The binder covers a largely helical surface on an HTH arsR-type domain-containing protein from Bacillales. Phenylalanines and leucines make up much of this surface, with short loops and several charged residues among them. The binder is a 67-residue minibinder that meets the target mainly through its first two helices.

Target sequence: MYISNKIDLKGGKELIRDSVLKPDAATFQLFEKKFKALADEKRLYILHLVQKHDSVCVCDLAEMIDMPQSKLSYHLKQLLDAQFVTVEKKGTWNYYSINDEELNGVLSDQLCCLFRNEDKC

Starting binder sequence: SPWTEEEFLEFLNRAERTLNRILERVYRNPSGPEMEELKNQLKELGEAAALAEEDPAESRRILARLQ

Predicted starting complex, target first:
Amino acid sequence: MYISNKIDLKGGKELIRDSVLKPDAATFQLFEKKFKALADEKRLYILHLVQKHDSVCVCDLAEMIDMPQSKLSYHLKQLLDAQFVTVEKKGTWNYYSINDEELNGVLSDQLCCLFRNEDKC
Amino acid sequence: SPWTEEEFLEFLNRAERTLNRILERVYRNPSGPEMEELKNQLKELGEAAALAEEDPAESRRILARLQ
Repeated sequence: MYISNKIDLKGGKELIRDSVLKPDAATFQLFEKKFKALADEKRLYILHLVQKHDSVCVCDLAEMIDMPQSKLSYHLKQLLDAQFVTVEKKGTWNYYSINDEELNGVLSDQLCCLFRNEDKC
Repeated sequence: SPWTEEEFLEFLNRAERTLNRILERVYRNPSGPEMEELKNQLKELGEAAALAEEDPAESRRILARLQ
């Protein structure tokens, strides 16, 4: 169930999506983590690739970005801890997907189109 | 907590608007020199969030500087 705190409801997209948000240290630390996770051009490109391929394993991503799997796994962990991606184990491999609700909760409609899925724009 | 829920949501909404302005610039002009400045701005945004409970005045000053 989505519980959404929508600060700007007049003709705009909801920017915050958690009506149970409390002004405590854990919540502020989560948003610090989210903002810092986006502060890296490689991670922005990784997000783009994950969205483009819908669900992708770390091995395929490593080939696409020409990056060692250990380094890529570090970046994916930052995105996972920020809740921008989800992971599902399929057999022996971990597959990553965009967490649309969390990413849409911090990105404007304009960036959502440019950054993620052009077909939905 | 030194924040009401309303003040907290307003802070987060301002922070997310700032985030979106920064990312929009990155996307429009993906040049290397501007990326470093934008990364620093995103890190400062995270620092504002980290300071919010301990030093709300400094947290707000950082956020205002980024807007």

In the starting design, binder helix 1 runs past target F28, F31 and F35 toward L44 and L111. Helix 2 comes back alongside it, from target E41 and A39 to A25. All structures and binding effects here are computed, and only experiments could confirm them. Each variant is made from the best design so far and compared with it, and swaps always name binder residues.

The first variant is S1P/F8R. Binder S1, in the opening loop, hydrogen-bonds to the backbone of target P23, while F8, in helix 1, rests against target L21, K22, P23, T27 and F28. The pair underperforms the starting design in silico, and the model cannot place it reliably on the target. Proline lacks serine's hydroxyl and arginine brings charge to a mostly nonpolar contact, so either swap could be responsible.

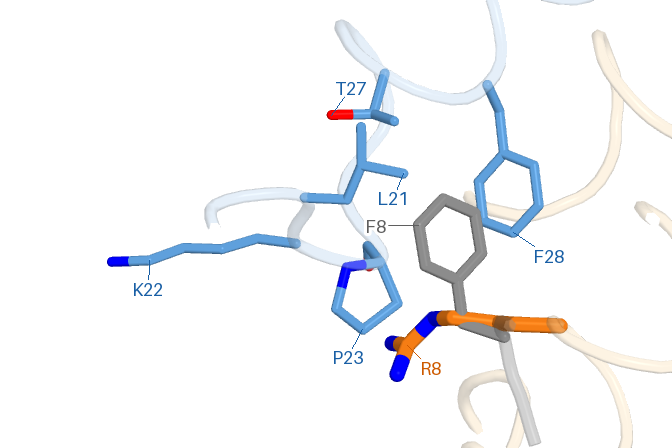
F8R laid onto the earlier design's pose near target L21, P23 and F28, with the old side chain gray, the new one orange and target residues blue. Here and below, any dashes link polar atoms that lie close in one sampled model; only those that persist from model to model count as bonds in the text.

L42H changes a helix 2 leucine that sits against target A39. By the model, this variant is less likely to bind. No dependable bound arrangement emerges, possibly because a polar imidazole is a poor partner for the methyl group of an alanine.

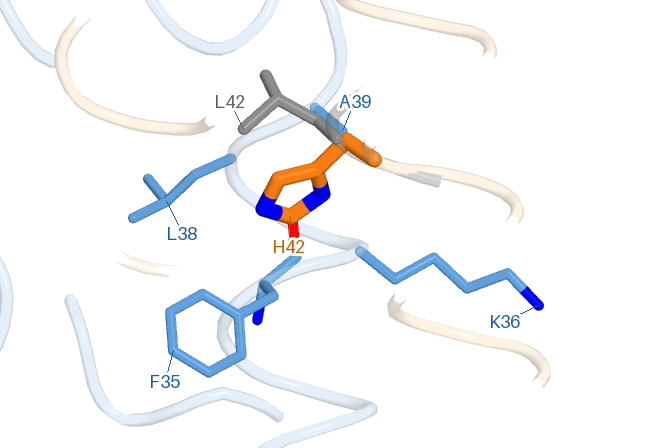
L42H beside target F35, K36, L38 and A39.

N13F replaces a helix 1 asparagine that only grazes target L15. The predicted result is about the same. The phenylalanine also just brushes L15, which suggests that this position is too peripheral for a larger nonpolar group to bury much surface.

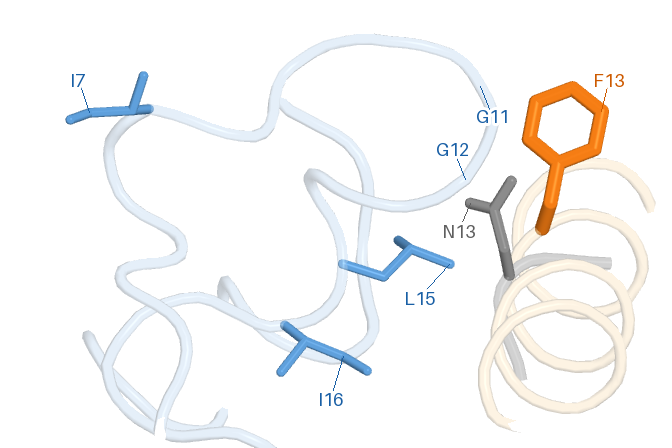
N13F near target I7, G12, L15 and I16.

L42W/K43L alters two neighbors in helix 2, where L42 lies against target A39 and K43 scarcely reaches it. In silico, the variant is level with the starting design, and it is not kept. The binder shifts, with W42 contacting target K34, F35 and L38 and hydrogen-bonding to the backbones of K34 and F35, while L43 meets target A39. Binder F11 and L23 also gain contacts, but L19 leaves target F35 and L38, and N20 loses its bond to the backbone of target S108. The gains and losses may simply cancel.

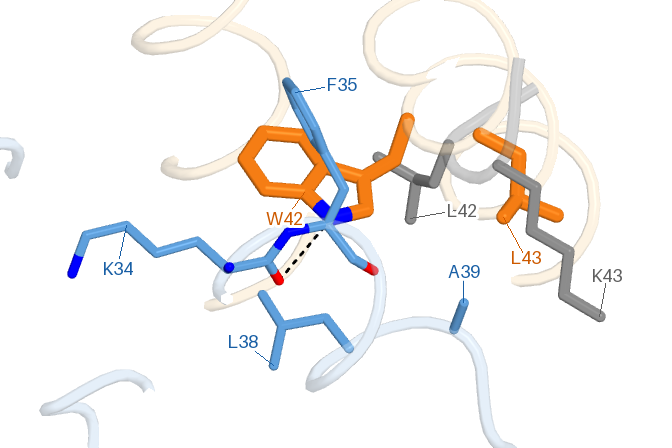
L42W/K43L with target K34, F35, L38 and A39.

A52L/E53I lies at the end of helix 2. Binder A52 touches target F28, and E53 lies along target D24, A25 and F28, with a hydrogen bond to the A25 backbone. The model rates this variant less likely to bind and gives it no trustworthy placement. Leucine may crowd target F28, or isoleucine may fail to replace the glutamate's interactions, but the two effects cannot be separated.

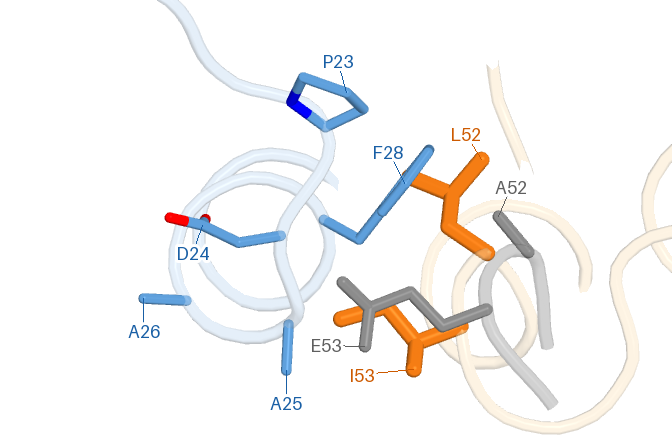
A52L/E53I laid onto the earlier design's pose, near target D24, A25 and F28.

A49G removes the methyl group that this helix 2 position sets against target E32 and F35. The variant underperforms in silico, and its position on the target is uncertain. Glycine both gives up a close contact and tends to destabilize helices, and either effect could account for the drop.

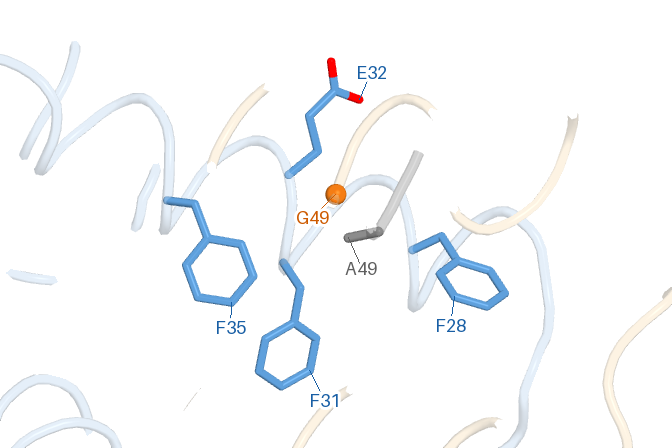
A49G among target F28, F31, E32 and F35.

L9W puts a tryptophan in helix 1, where the leucine has no lasting contact with the target. Binding is about as likely as before, by the model. W9 reaches target I16, R17 and L21, and binder F8 picks up target F31. These added contacts do not explain the lack of a gain.

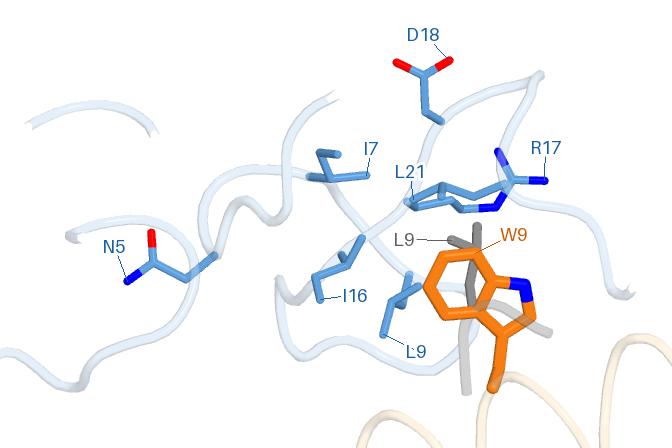
L9W near target I16, R17 and L21.

F8W/L19Q changes two nonpolar residues of helix 1. F8 occupies the patch around target P23 and F28, and L19 nestles among target F35, L38 and V106. Together the swaps make binding less likely in the model, which finds no convincing complex. The larger ring may fit poorly, or the glutamine amide may be buried without a hydrogen-bond partner.

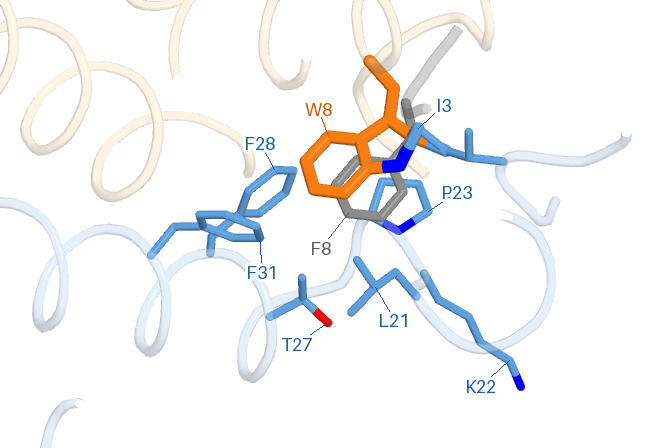
F8W with target L21, P23, T27, F28 and F31.

N20S/E58R pairs a swap in helix 1 with one in helix 3. Binder N20 hydrogen-bonds to the backbones of target V106 and S108 and also touches L107 and L111, whereas E58 makes no consistent contact. The computed outcome is essentially unchanged. S20 only skims target S108 and L111, while binder F8 gains target F31 and binder L9 gains target L21. The asparagine's bonds appear either dispensable or offset by this extra packing.

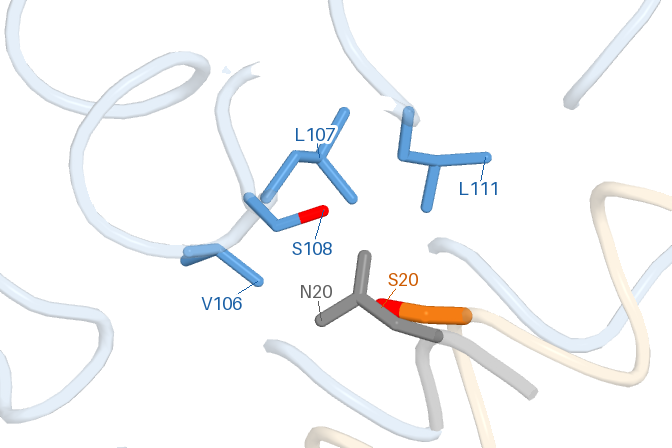
N20S beside target V106, L107, S108 and L111.

W3F/E5F sits near the binder's N-terminus, where W3 leans on target F28 and E5 makes glancing contact with target P23. This variant underperforms in silico, with no well-defined bound position. A smaller ring at position 3 might cover F28 less well, though the loss of charge at position 5 could also matter.

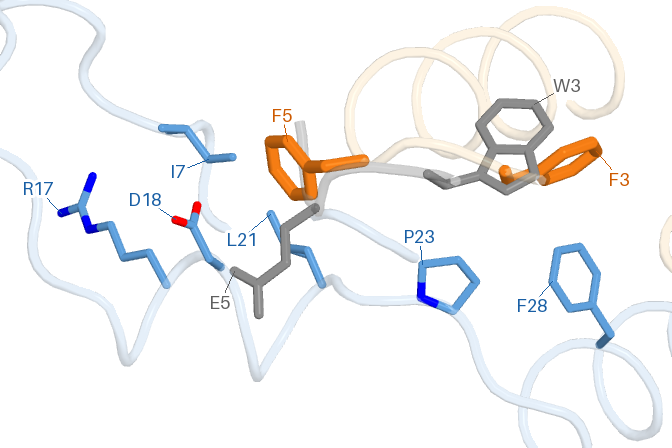
W3F/E5F near target L21, P23 and F28.

M35H/L42Y replaces two helix 2 residues, which contact target E41 and A39 respectively. By the model it is less likely to bind, so the starting design remains the best design so far. The complex is too uncertain to read contacts from. Since histidine at position 42 also fares poorly while tryptophan is tolerated alongside K43L, polarity seems a likelier problem there than size, but M35H may equally be at fault.

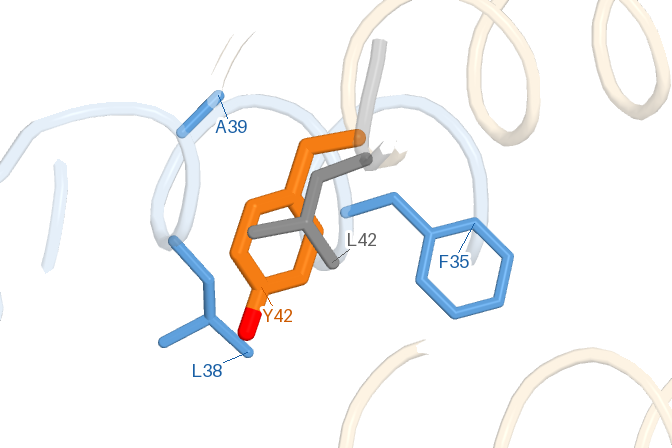
L42Y beside target F35, L38 and A39.

V26I/K39I makes one swap in each interface helix. V26, in helix 1, hardly reaches target L44, and K39, in helix 2, lies against target E41. The variant outperforms the starting design in silico by a large margin and becomes the best design so far, so both swaps carry forward.

In a shifted pose, I26 presses on target L44 and L47 and makes a backbone hydrogen bond to target H48, while I39 contacts target A39, E41 and L44. Binder F11, L12 and L19 gain target F35, F115 and L107 respectively, although L19 leaves target L38 and N20 lets go of target V106 and L107. The two isoleucines plausibly form a nonpolar cluster around target L44, but neither can be credited alone.

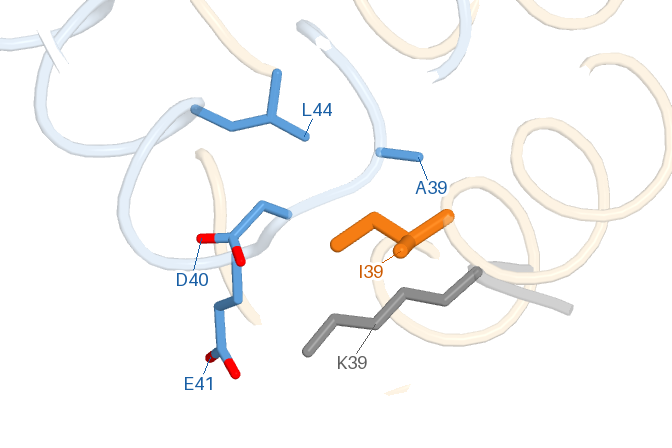
K39I with target A39, D40, E41 and L44.

E16R reverses a charge in helix 1, where the glutamate now touches target L107 and forms a salt bridge with target R116. The model sees little difference. R16 pairs with target D109 instead, so one salt bridge probably stands in for the other on a surface that offers both charges.

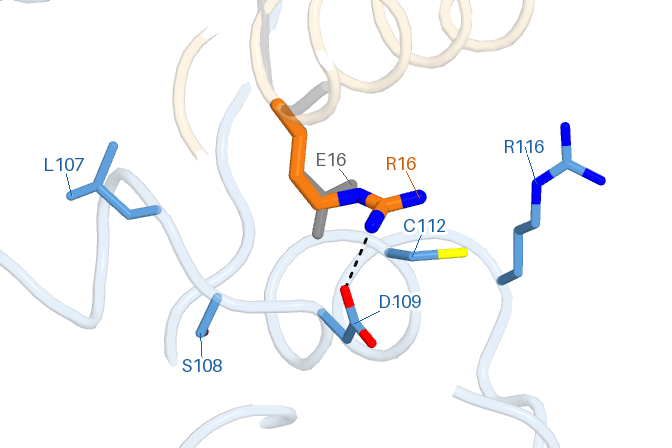
E16R near target L107, D109 and R116.

I39M exchanges the isoleucine that contacts target A39, E41 and L44 for a longer, unbranched side chain. This variant is far less likely to bind, by the model. M39 still touches target A39 and L44, with D40 in place of E41, and binder L12 loses target F115. Such modest changes hardly explain so large a drop. Perhaps the compact, branched isoleucine fills this space in a way that flexible methionine cannot.

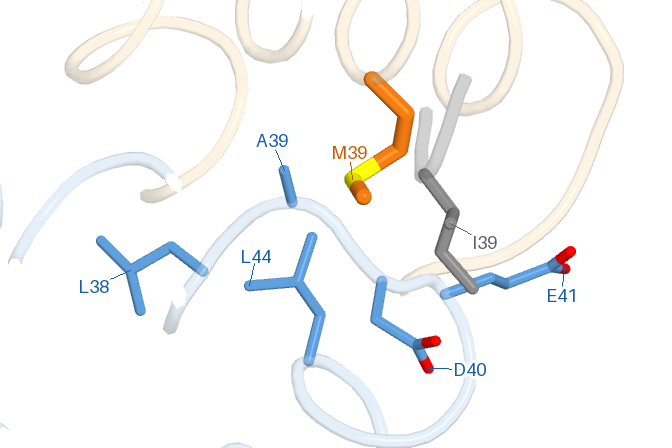
I39M among target A39, D40, E41 and L44.

F8A/E16R combines the charge reversal with removal of the ring that lies on target L21, K22, P23, T27 and F28. Binder E16 again starts against target L107 and R116. In silico, the pair underperforms the best design so far. A8 retains only target P23, and R16 merely brushes target V106. Binder L19 trades target L107 for L38, and M35 loses target L44. Because E16R alone is neutral, the missing ring is the likely cause in this setting, on its own or together with the arginine.

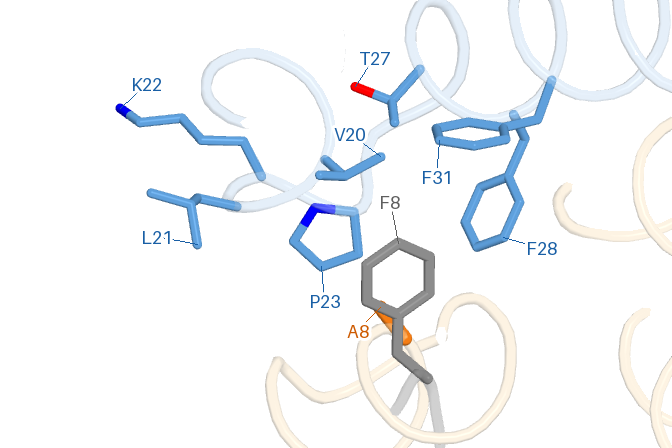
F8A near target L21, P23, T27, F28 and F31.

N20I/E53M makes two polar positions nonpolar. In the best design so far, N20 has only faint contact with target L107 and R116, and E53 rests on target A25. The variant performs about equally in silico and is set aside. As the binder shifts, I20 meets target L111 and M53 spreads over target D24, A25 and F28. Binder S1, F11 and L12 lose their respective contacts with target P23, F28 and F115, which may offset the new packing.

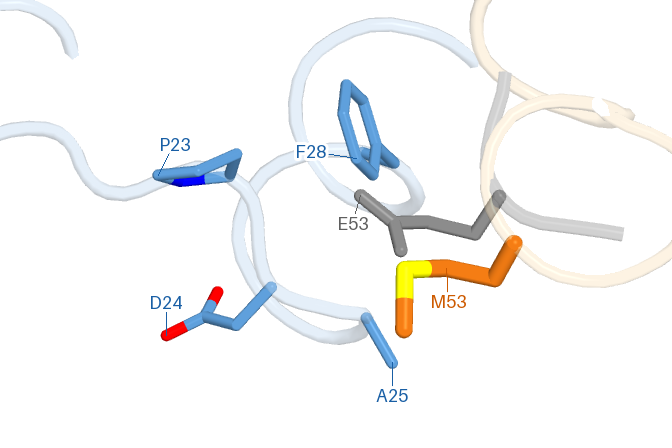
E53M beside target P23, D24, A25 and F28.

S31G falls in the loop between helices 1 and 2, where the serine has no regular contact with the target. The model finds this variant more likely to bind, and S31G joins V26I/K39I in the best design so far. G31 itself only just reaches target E41, but the pose moves. Binder L19 returns from target L107 to L38, and N20 regains target L107 and its bond to the V106 backbone, while F11 and L12 give up target F35 and F115. The benefit is probably indirect, as glycine allows backbone angles that could let the two helices settle differently.

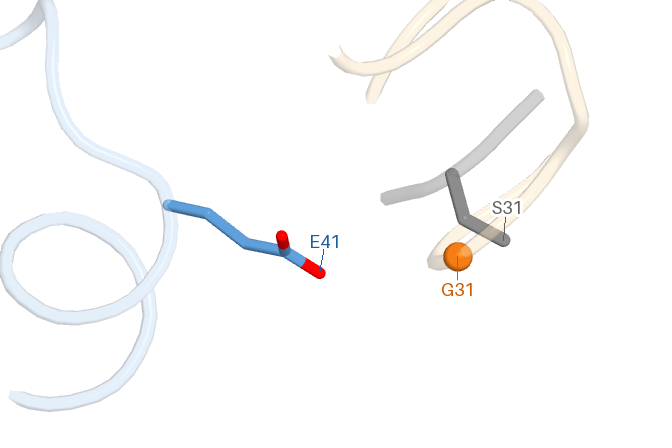
S31G near target E41, with the old binder laid onto the new pose.

F8A, this time alone, trims the phenylalanine that still lies against target L21, K22, P23, T27 and F28. Predicted binding stays about the same, and the swap is not adopted. A8 touches target P23 and F28, binder L9 reaches P23, and binder L12 reaches both. Binder S1 and N20 lose their bonds to the backbones of target P23 and V106, and binder L23 leaves target L111. The neighboring leucines seem to cover for the ring here, a compensation not seen with F8A/E16R in the earlier design.

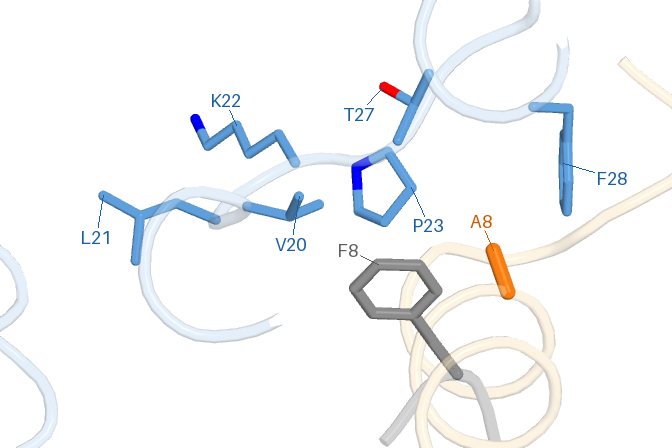
F8A with target L21, K22, P23, T27 and F28.

The best design overall is V26I/K39I/S31G, which by the model is far more likely to bind than the start and has a confidently predicted interface.

Final binder sequence: SPWTEEEFLEFLNRAERTLNRILERIYRNPGGPEMEELINQLKELGEAAALAEEDPAESRRILARLQ

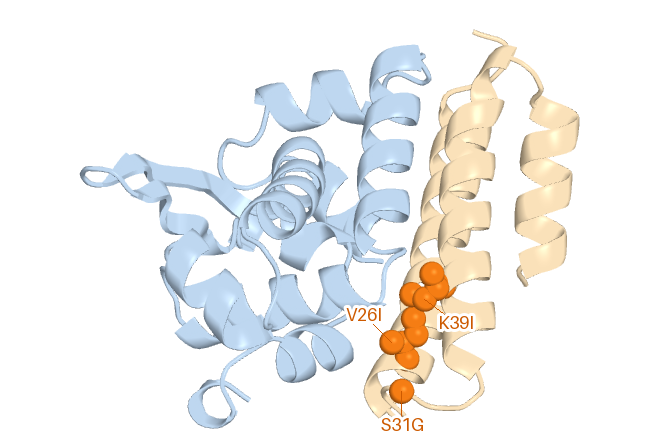
The whole final complex, with the target pale blue, the binder pale orange and the side chains that differ from the start as orange spheres.

The predictions favor a binder with a continuous nonpolar face across two helices. At one end, binder W3, F8, F11 and A52 surround target F28, with W3 and F8 also covering target P23. In the middle, binder L12, A15, L19, L45 and A49 cover target F31 and F35. At the other end, binder L23 and I26 meet target L44, and I39 and L42 meet target A39. The clearest preferences are for isoleucine at positions 26 and 39, introduced as a pair, and for glycine at loop position 31. Alanine suits position 49 and leucine suits position 42, while the value of the ring at position 8 appears to depend on the rest of the design.

Polar contacts include binder N20 with the backbone of target V106 and S108, and binder E47 with target K36. Positions 16 and 20 tolerate the alternatives tried in at least one setting, and extra aromatic bulk at positions 9 or 13 brings no predicted gain. The single swaps to avoid are methionine at 39, histidine at 42 and glycine at 49. The model also disfavors S1P/F8R, W3F/E5F, F8W/L19Q, M35H/L42Y and A52L/E53I, although in these pairs the loss cannot be assigned to either swap.